Client: The surface this minibinder covers is a patch of strands and loops on a putative adhesin from Imperialibacter.

The target is: MKTIKLFTAVLALTMFSQFPANSQEVASRSLARVDRVRDGDDDGQTKEFKFKVPGSPEQYTLKVSNLQTDITFEAYSGTELVITALDYEGIPEKAKGLKPLSATGPDNTEIGLNIKTEGNVISLSGAGKAASDSDYIIKMPTAMGLSYEQESWHGGGDFVVKGLSGEVNVQSKNSDIILTDVSGPIVANTVSGDINIVFTKMNSTKPTSLAATSGDIDITMPSDAKVNFKLSVVSGEIYTDLDLKFAEKEGLKSWGGMNANPTFNGGGVEISLRAVSGDIFLRKK

The starting binder is: MSPLLIAFLGFLSVILKAAKKLAEGEDGKYTPEEIESIEKFTAEYREHKEEFKKYFRLYLSLQ

Predicted structure:
């Protein structure tokens, strides 16, 4: 129960360490709010659901849909999915003994979620209103793939992934996307959110593609990464501490922003970054 | 309607069109008029970034 509020506080502190002073103030206010809620609002329970991956985890993708709260994915060395619902209150007392109706299937987890396997895809989705009142922490095998799709503008929270070496696909509308200690490839899209990625390794063959229409794209990579960049902004700037190499005639290919295809460390895997009303930040280490 | 909300609605229109172009692979095909609009409303967005982010979450959740 109190550890659930600690996970929220840890997320806020993580964001605190990654942003300037204004972000620190926002994170501090969020942390204070969590403390007050902890003391007087303990009606929900922390509940856990485990799911055995039916084969080698690197051959499977966890697909998440119809879930509109804050979600954190934490990679670990185990072989199961371990899903924790925070402050789960369940169904109303008047509905006891009944199941909420959901287009994606019934709650078969007792934590407001439907889970099913079809081929190499494990689908996880919200099953009724109880899921909208809970945040979730999902521990998953390190090499497993992850896919998320936000179907509507309703809800949307932070999408947080830590330590995953598997492939990630995020299609969001109004979520911030925060990937820490990942390897790629990453395909990420958000309309009104920021994209923040810290790579610990770089997948050397499959491209990464990031798009933020009204937010910033901020990526950090190993100083020895070998990358072919494709960079595009319309009404933003590109900032970097990388020693990038530009083709001699590369430059003014667009009259409405900046387009550049530099290489890092002699080139390698393609990373495409596209922003419209935001800035692009490219950092080493 | 407040001036900030009016500016947000203009930004929203511009951003949704830009998001469609990104999704369709047409992100390099802006007219001068579209670029001028993007730059105009981006200036309002930068001035009021946190308010606009709040409006994105609140206003569109009513759809």
């Amino acid at each position: 129960m109190k550890t659930i509020k600690l996970f929220t506080a840890v997320l806020a502190l993580t964001m605190f360490s990654q942003f300037p002073a204004n972000s620190q103030e926002v994170a501090s206010r969020s942390l204070a709010r969590v403390d007050r809620v902890r003391d007087g609002d303990d009606d929900g329970q922390t509940k856990e659901f485990k799911f055995k991956v039916p084969g080698s985890p690197e051959q499977y993708t966890l697909k998440v849909s119809n879930l509109q709260t804050d979600i954190t994915f934490e990679a670990y060395s185990g072989t199961e999915l371990v899903i924790t619902a925070l402050d789960y209150e369940g169904i109303p007392e008047k509905a006891k003994g009944l199941k909420p109706l959901s287009a994606t299937g019934p709650d078969n987890t007792e934590i407001g979620l439907n889970i099913k396997t079809e081929g190499n895809v494990i689908s996880l989705s919200g099953a009724g209103k109880a899921a909208s009142d809970s945040d979730y922490i999902i521990k998953m095998p390190t090499a497993m793939g992850l896919s998320y799709e936000q179907e509507s503008w309703h809800g949307g929270g932070d999408f947080v992934v830590k330590g995953l070496s598997g492939e990630v696909n995020v299609q969001s509308k109004n979520s911030d996307i925060i990937l820490t200690d990942v390897s790629g490839p990453i395909v990420a899209n958000t309309v009104s959110g920021d994209i923040n990625i810290v790579f610990t390794k770089m997948n050397s063959t499959k491209p990464t593609s990031l798009a933020a229409t009204s937010g910033d794209i901020d990526i950090t990579m190993p100083s020895d990464a070998k990358v072919n960049f494709k960079l595009s902004v319309v009404s933003g700037e590109i900032y970097t501490d990388l020693d990038l190499k530009f083709a001699e005639k590369e430059g003014l290919k667009s009259w409405g922003g900046m387009n550049a295809n530099p290489t890092f460390n002699g080139g390698g895997v393609e990373i495409s970054l596209r922003a419209v009303s935001g800035d692009i930040f490219l950092r080493k280490k | 309607m407040s001036p900030l909300l009016i500016a947000f609605l203009g930004f929203l229109s511009v951003i949704l069109k830009a998001a469609k172009k990104l999704a369709e692979g047409e992100d390099g095909k802006y007219t001068p008029e579209e670029i001028e609009s993007i730059e105009k409303f981006t200036a309002e967005y930068r001035e009021h970034k946190e308010e606009f982010k709040k409006y994105f979450r609140l206003y569109l959740s009513l759809q």

Consultant: Every structure and outcome here is computed, with nothing measured. The binder's three helices lie across the target's valines V191, V234 and V276, with W153 and several aspartates nearby. Each mutant is compared with the template, the best design so far.

Client: What do the binder substitutions L22Q and E39L do?

Consultant: Computed binding goes down. L22, in helix 1, rests against the target's T213, R274 and V276, while E39, in helix 2, only grazes V234 and S235. The mutant has no reliable pose. Polar glutamine may suit that pocket poorly, but neither substitution is tested alone.

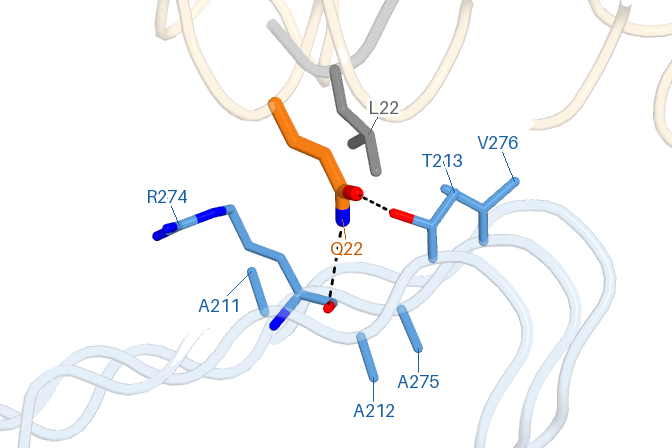
L22Q near the target's T213, R274 and V276, with the old side chain gray, the new one orange and target residues blue. Each close-up shows one of several predicted models, with close polar atoms joined by dashes; the discussion ignores those that don't recur across predictions.

Client: And T42S with R46K, both in helix 2?

Consultant: Predicted binding stays about level. Serine keeps the hydrogen bond to the target's S277 but loses threonine's packing. Lysine still bonds to the backbone of S235, though the salt bridge to D279 disappears as the binder shifts. The template stays.

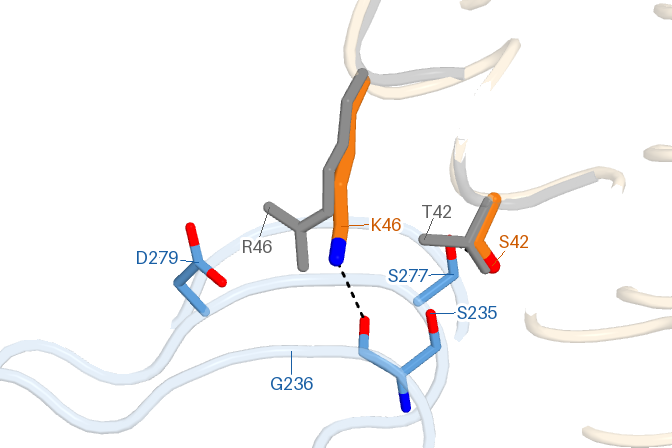
T42S and R46K beside the target's S235, S277 and D279.

Client: How about Y30K and L60Y?

Consultant: They are expected to reduce affinity sharply. The binder's loop residue Y30 covers the target's V234, and L60, in helix 3, leans on W153. No dependable pose emerges, so disturbing either hydrophobic contact could be responsible.

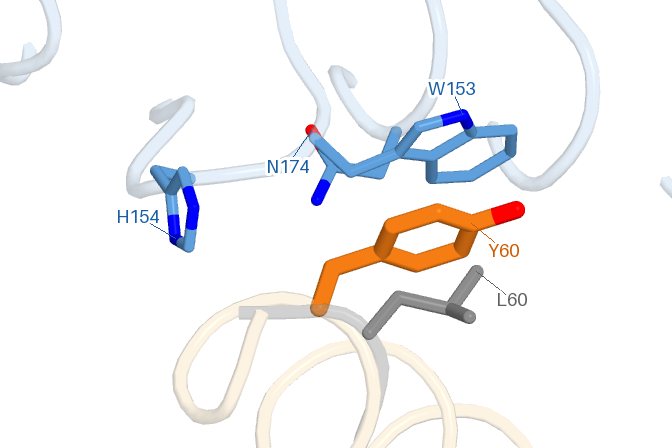
L60Y overlaid on the template's pose, near the target's W153, H154 and N174.

Client: What about K49H and R57T in helix 3?

Consultant: Computed binding falls. K49 pairs with the target's D216, whereas histidine, shorter and mostly uncharged, finds no steady partner. Position 57 only brushes N174 either way. The lost salt bridge is a plausible cause, though the pose also moves.

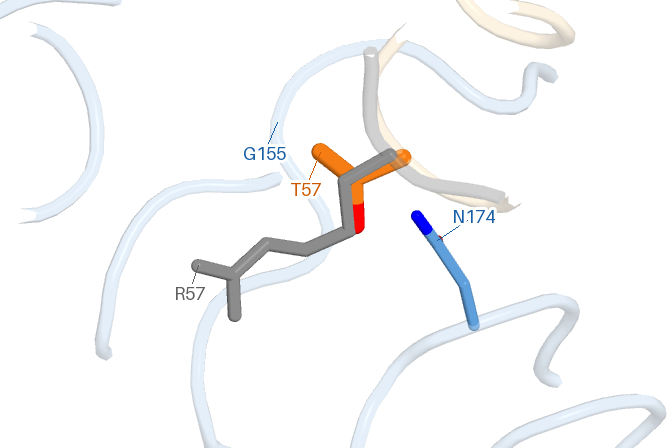
R57T beside the target's G155 and N174.

Client: What happens with L16V and L60I?

Consultant: The pair is expected to reduce affinity. Both leucines touch the target's W153, from helices 1 and 3. Isoleucine keeps its contact in a shifted pose, but valine does not, perhaps because it is too short.

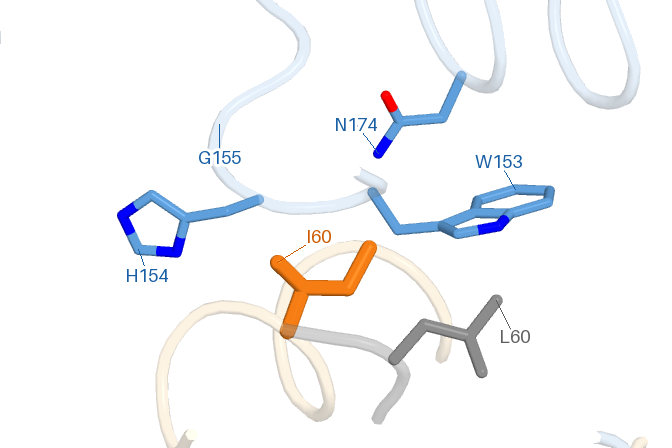
L60I beside the target's W153, H154 and N174.

Client: And R46K with R57P?

Consultant: Computed binding goes up greatly, and this becomes the template. K46 keeps the salt bridge to the target's D279 but gives up the S235 backbone bond. P57 packs against W153, where arginine only skimmed N174. The binder resettles, with its F41 replacing F11 against S214 and S277, and its L22 reaching A211. R46K appeared earlier without benefit, which hints at the proline without isolating it.

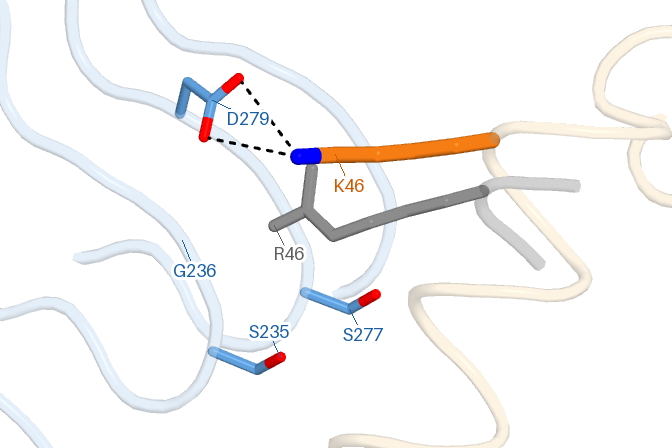
R46K near the target's S235, S277 and D279.

Client: What do K29F and L60F give?

Consultant: A large drop in predicted binding, with no trustworthy pose. The binder's loop residue K29 has no steady contact to lose, while L60 sits on the target's W153. An aromatic ring may fit badly there, although the new phenylalanine in the loop could also matter.

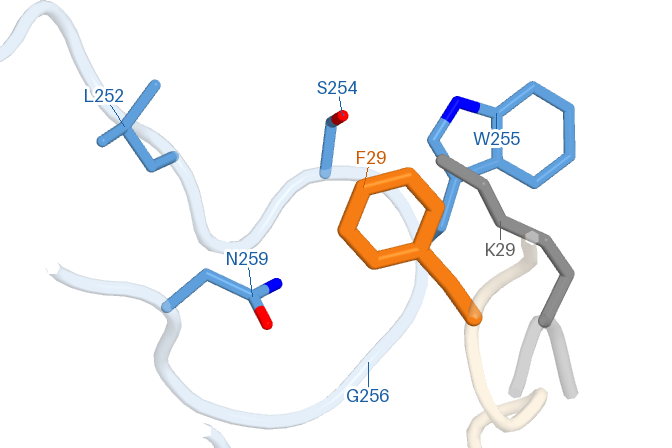
K29F overlaid on the template's pose, near the target's S254, W255 and N259.

Client: How does S13P with Y45N fare?

Consultant: It is expected to enhance affinity, so both substitutions carry forward. Position 13, in helix 1, has no steady target contact before or after. In helix 2, tyrosine packs on the target's S214 and bonds to its backbone, and the smaller asparagine still hydrogen-bonds to that serine. The binder's K49 and K53 regain salt bridges to D216 and D194, possibly because helix 3 settles closer.

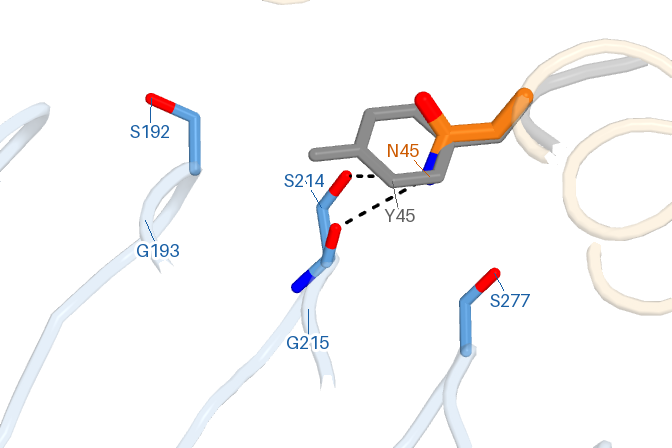
Y45N beside the target's S192, S214 and S277.

Client: And K49L with P57W?

Consultant: Computed binding goes down steeply. K49 now bridges the target's D194 and D216, which uncharged leucine cannot do. Proline is only lightly touching W153 and N174, while tryptophan bonds to the H154 backbone and packs on G155. However, the pose shifts and the binder's F56 leaves W153, so the new contacts apparently fail to repay the losses.

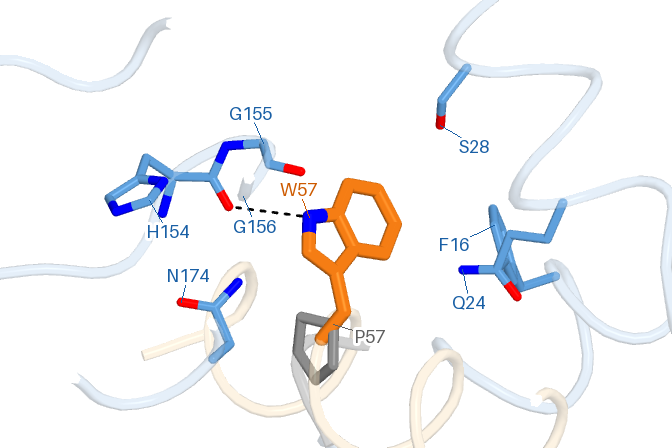
P57W near the target's H154, G155 and N174.

Client: What about T42S with F56L?

Consultant: Expected affinity is much lower. Serine preserves the hydrogen bonds to the target's S235 and S277. F56, in helix 3, spans W153, S192 and S214, but leucine reaches only W153, and the binder's N45 and K53 lose their bonds to S214 and D194. Since T42S was tolerated earlier, the missing ring is the likelier cause.

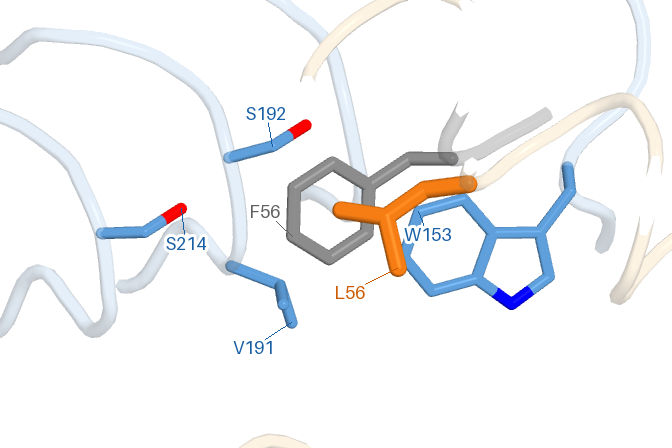
F56L beside the target's W153, S192 and S214.

Client: And K29G with L60F?

Consultant: Predicted binding falls heavily, and the pose is uncertain. L60F has now fared badly with two very different residues at position 29. That suggests leucine suits the target's W153 better, though both mutants also remove the binder's K29.

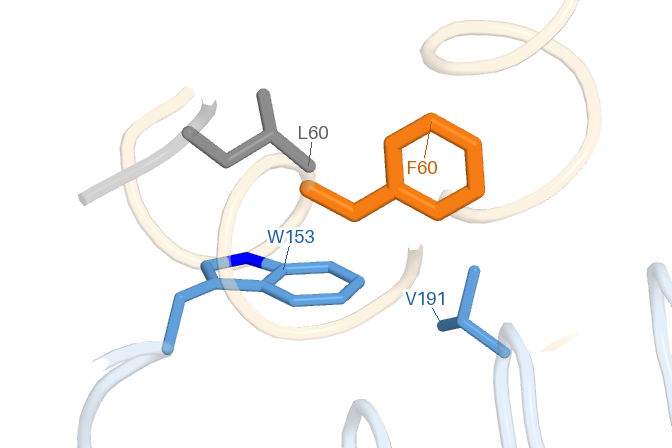
L60F overlaid on the template's pose, near the target's W153 and V191.

Client: What comes of E39R with T42S?

Consultant: Computed binding is essentially unchanged, and the template stays. E39 packs on the target's S235, which arginine scarcely reaches. S42 bonds to S235 and packs on S277, while the binder's N45 loses its bond to S214. These polar contacts seem to allow some rearrangement.

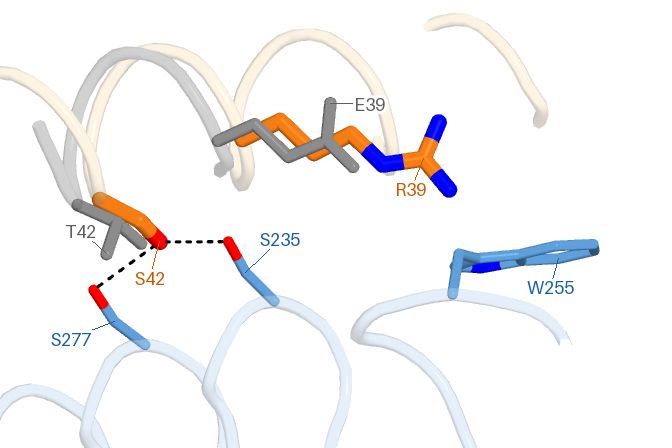
E39R and T42S near the target's S235, W255 and S277.

Client: How about A18Q and G25Q?

Consultant: They are expected to reduce affinity markedly. Position 18, in helix 1, still touches the target's V276, and loop position 25 still only grazes R274. But the binder shifts, breaking its L22 contact with R274, its T42 bond to S277 and its N45 bond to S214. Glutamine may crowd alanine's space, or the loop may need glycine's flexibility.

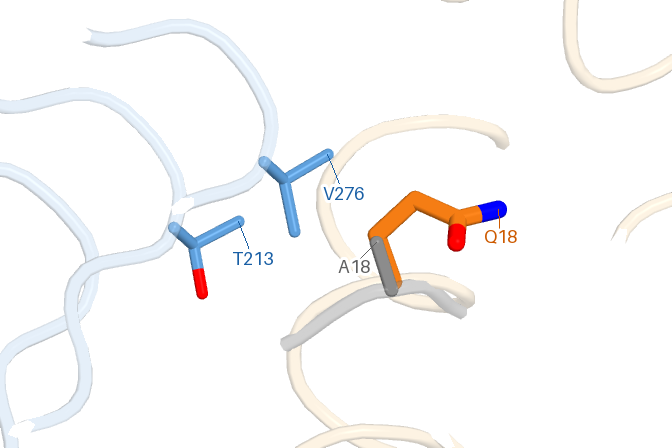
A18Q beside the target's T213 and V276.

Client: And E50K with Y59V, in helix 3?

Consultant: Computed binding goes up, making this the template. Neither position holds a steady target contact before or after, so contacts do not explain the gain. Extra positive charge might suit the target's acidic patch, but that is conjecture.

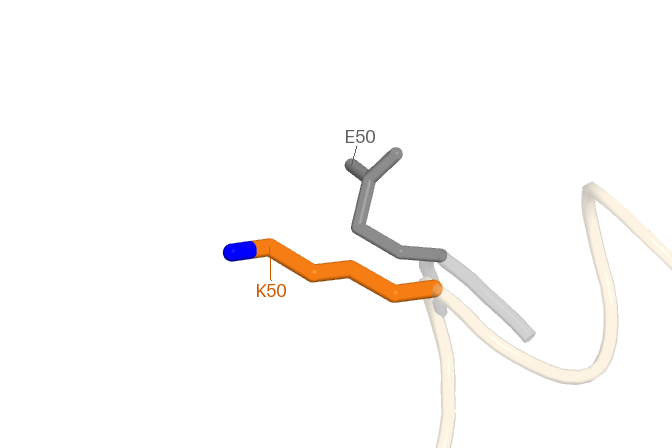
E50K, with no target residue close enough to be drawn.

Client: What do L22I and E39Y do?

Consultant: Predicted binding drops sharply, leaving no reliable pose. L22 nestles among the target's A211, T213, R274 and V276, and E39 now hydrogen-bonds to S235. Isoleucine's branching may misfit the pocket, or tyrosine may be too bulky. Both mutants at position 22 also change E39, so the cause remains open.

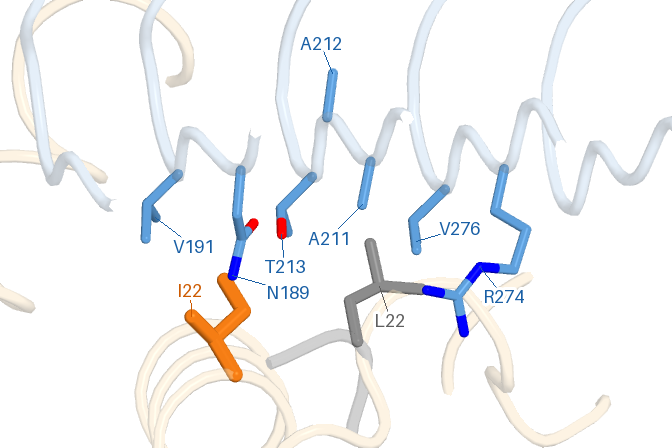
L22I overlaid on the template's pose, near the target's A211, T213, R274 and V276.

Client: Which design is best overall?

Consultant: The one carrying S13P, Y45N, R46K, E50K, R57P and Y59V. Its computed binding is far above the start's, and its interface is confidently predicted.

Its sequence is: MSPLLIAFLGFLPVILKAAKKLAEGEDGKYTPEEIESIEKFTAENKEHKKEFKKYFPLVLSLQ

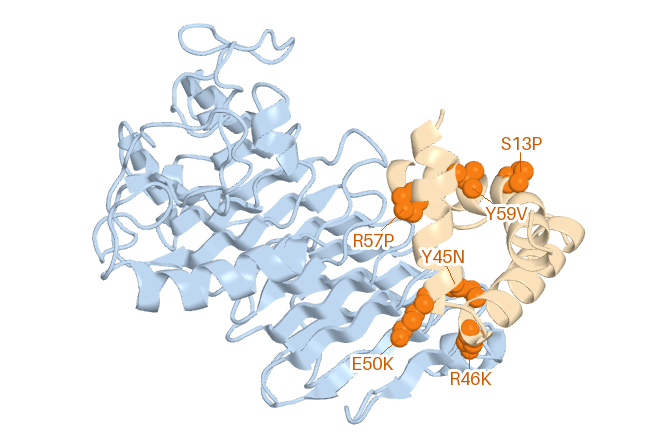
The final complex, with the target pale blue, the binder pale orange and side chains that differ from the start as orange spheres.

Client: So what does this target want from a binder?

Consultant: The predictions favor close-fitting hydrophobic side chains: the binder's A18, A19 and L22 over the target's V191, T213 and V276, its Y30 and I38 on V234, its F41 on S214 and S277, and its F56 and L60 on W153. They favor small polar residues at binder positions 42 and 45 to hydrogen-bond with the target's serines, and lysines at 46, 49 and 53 to meet D279, D216, D194 and D176.

Because the substitutions come in pairs, the cautions are inferences. Avoid enlarging the binder's A18, replacing L22, shrinking F56, removing the charge at 49 or putting an aromatic ring at 60.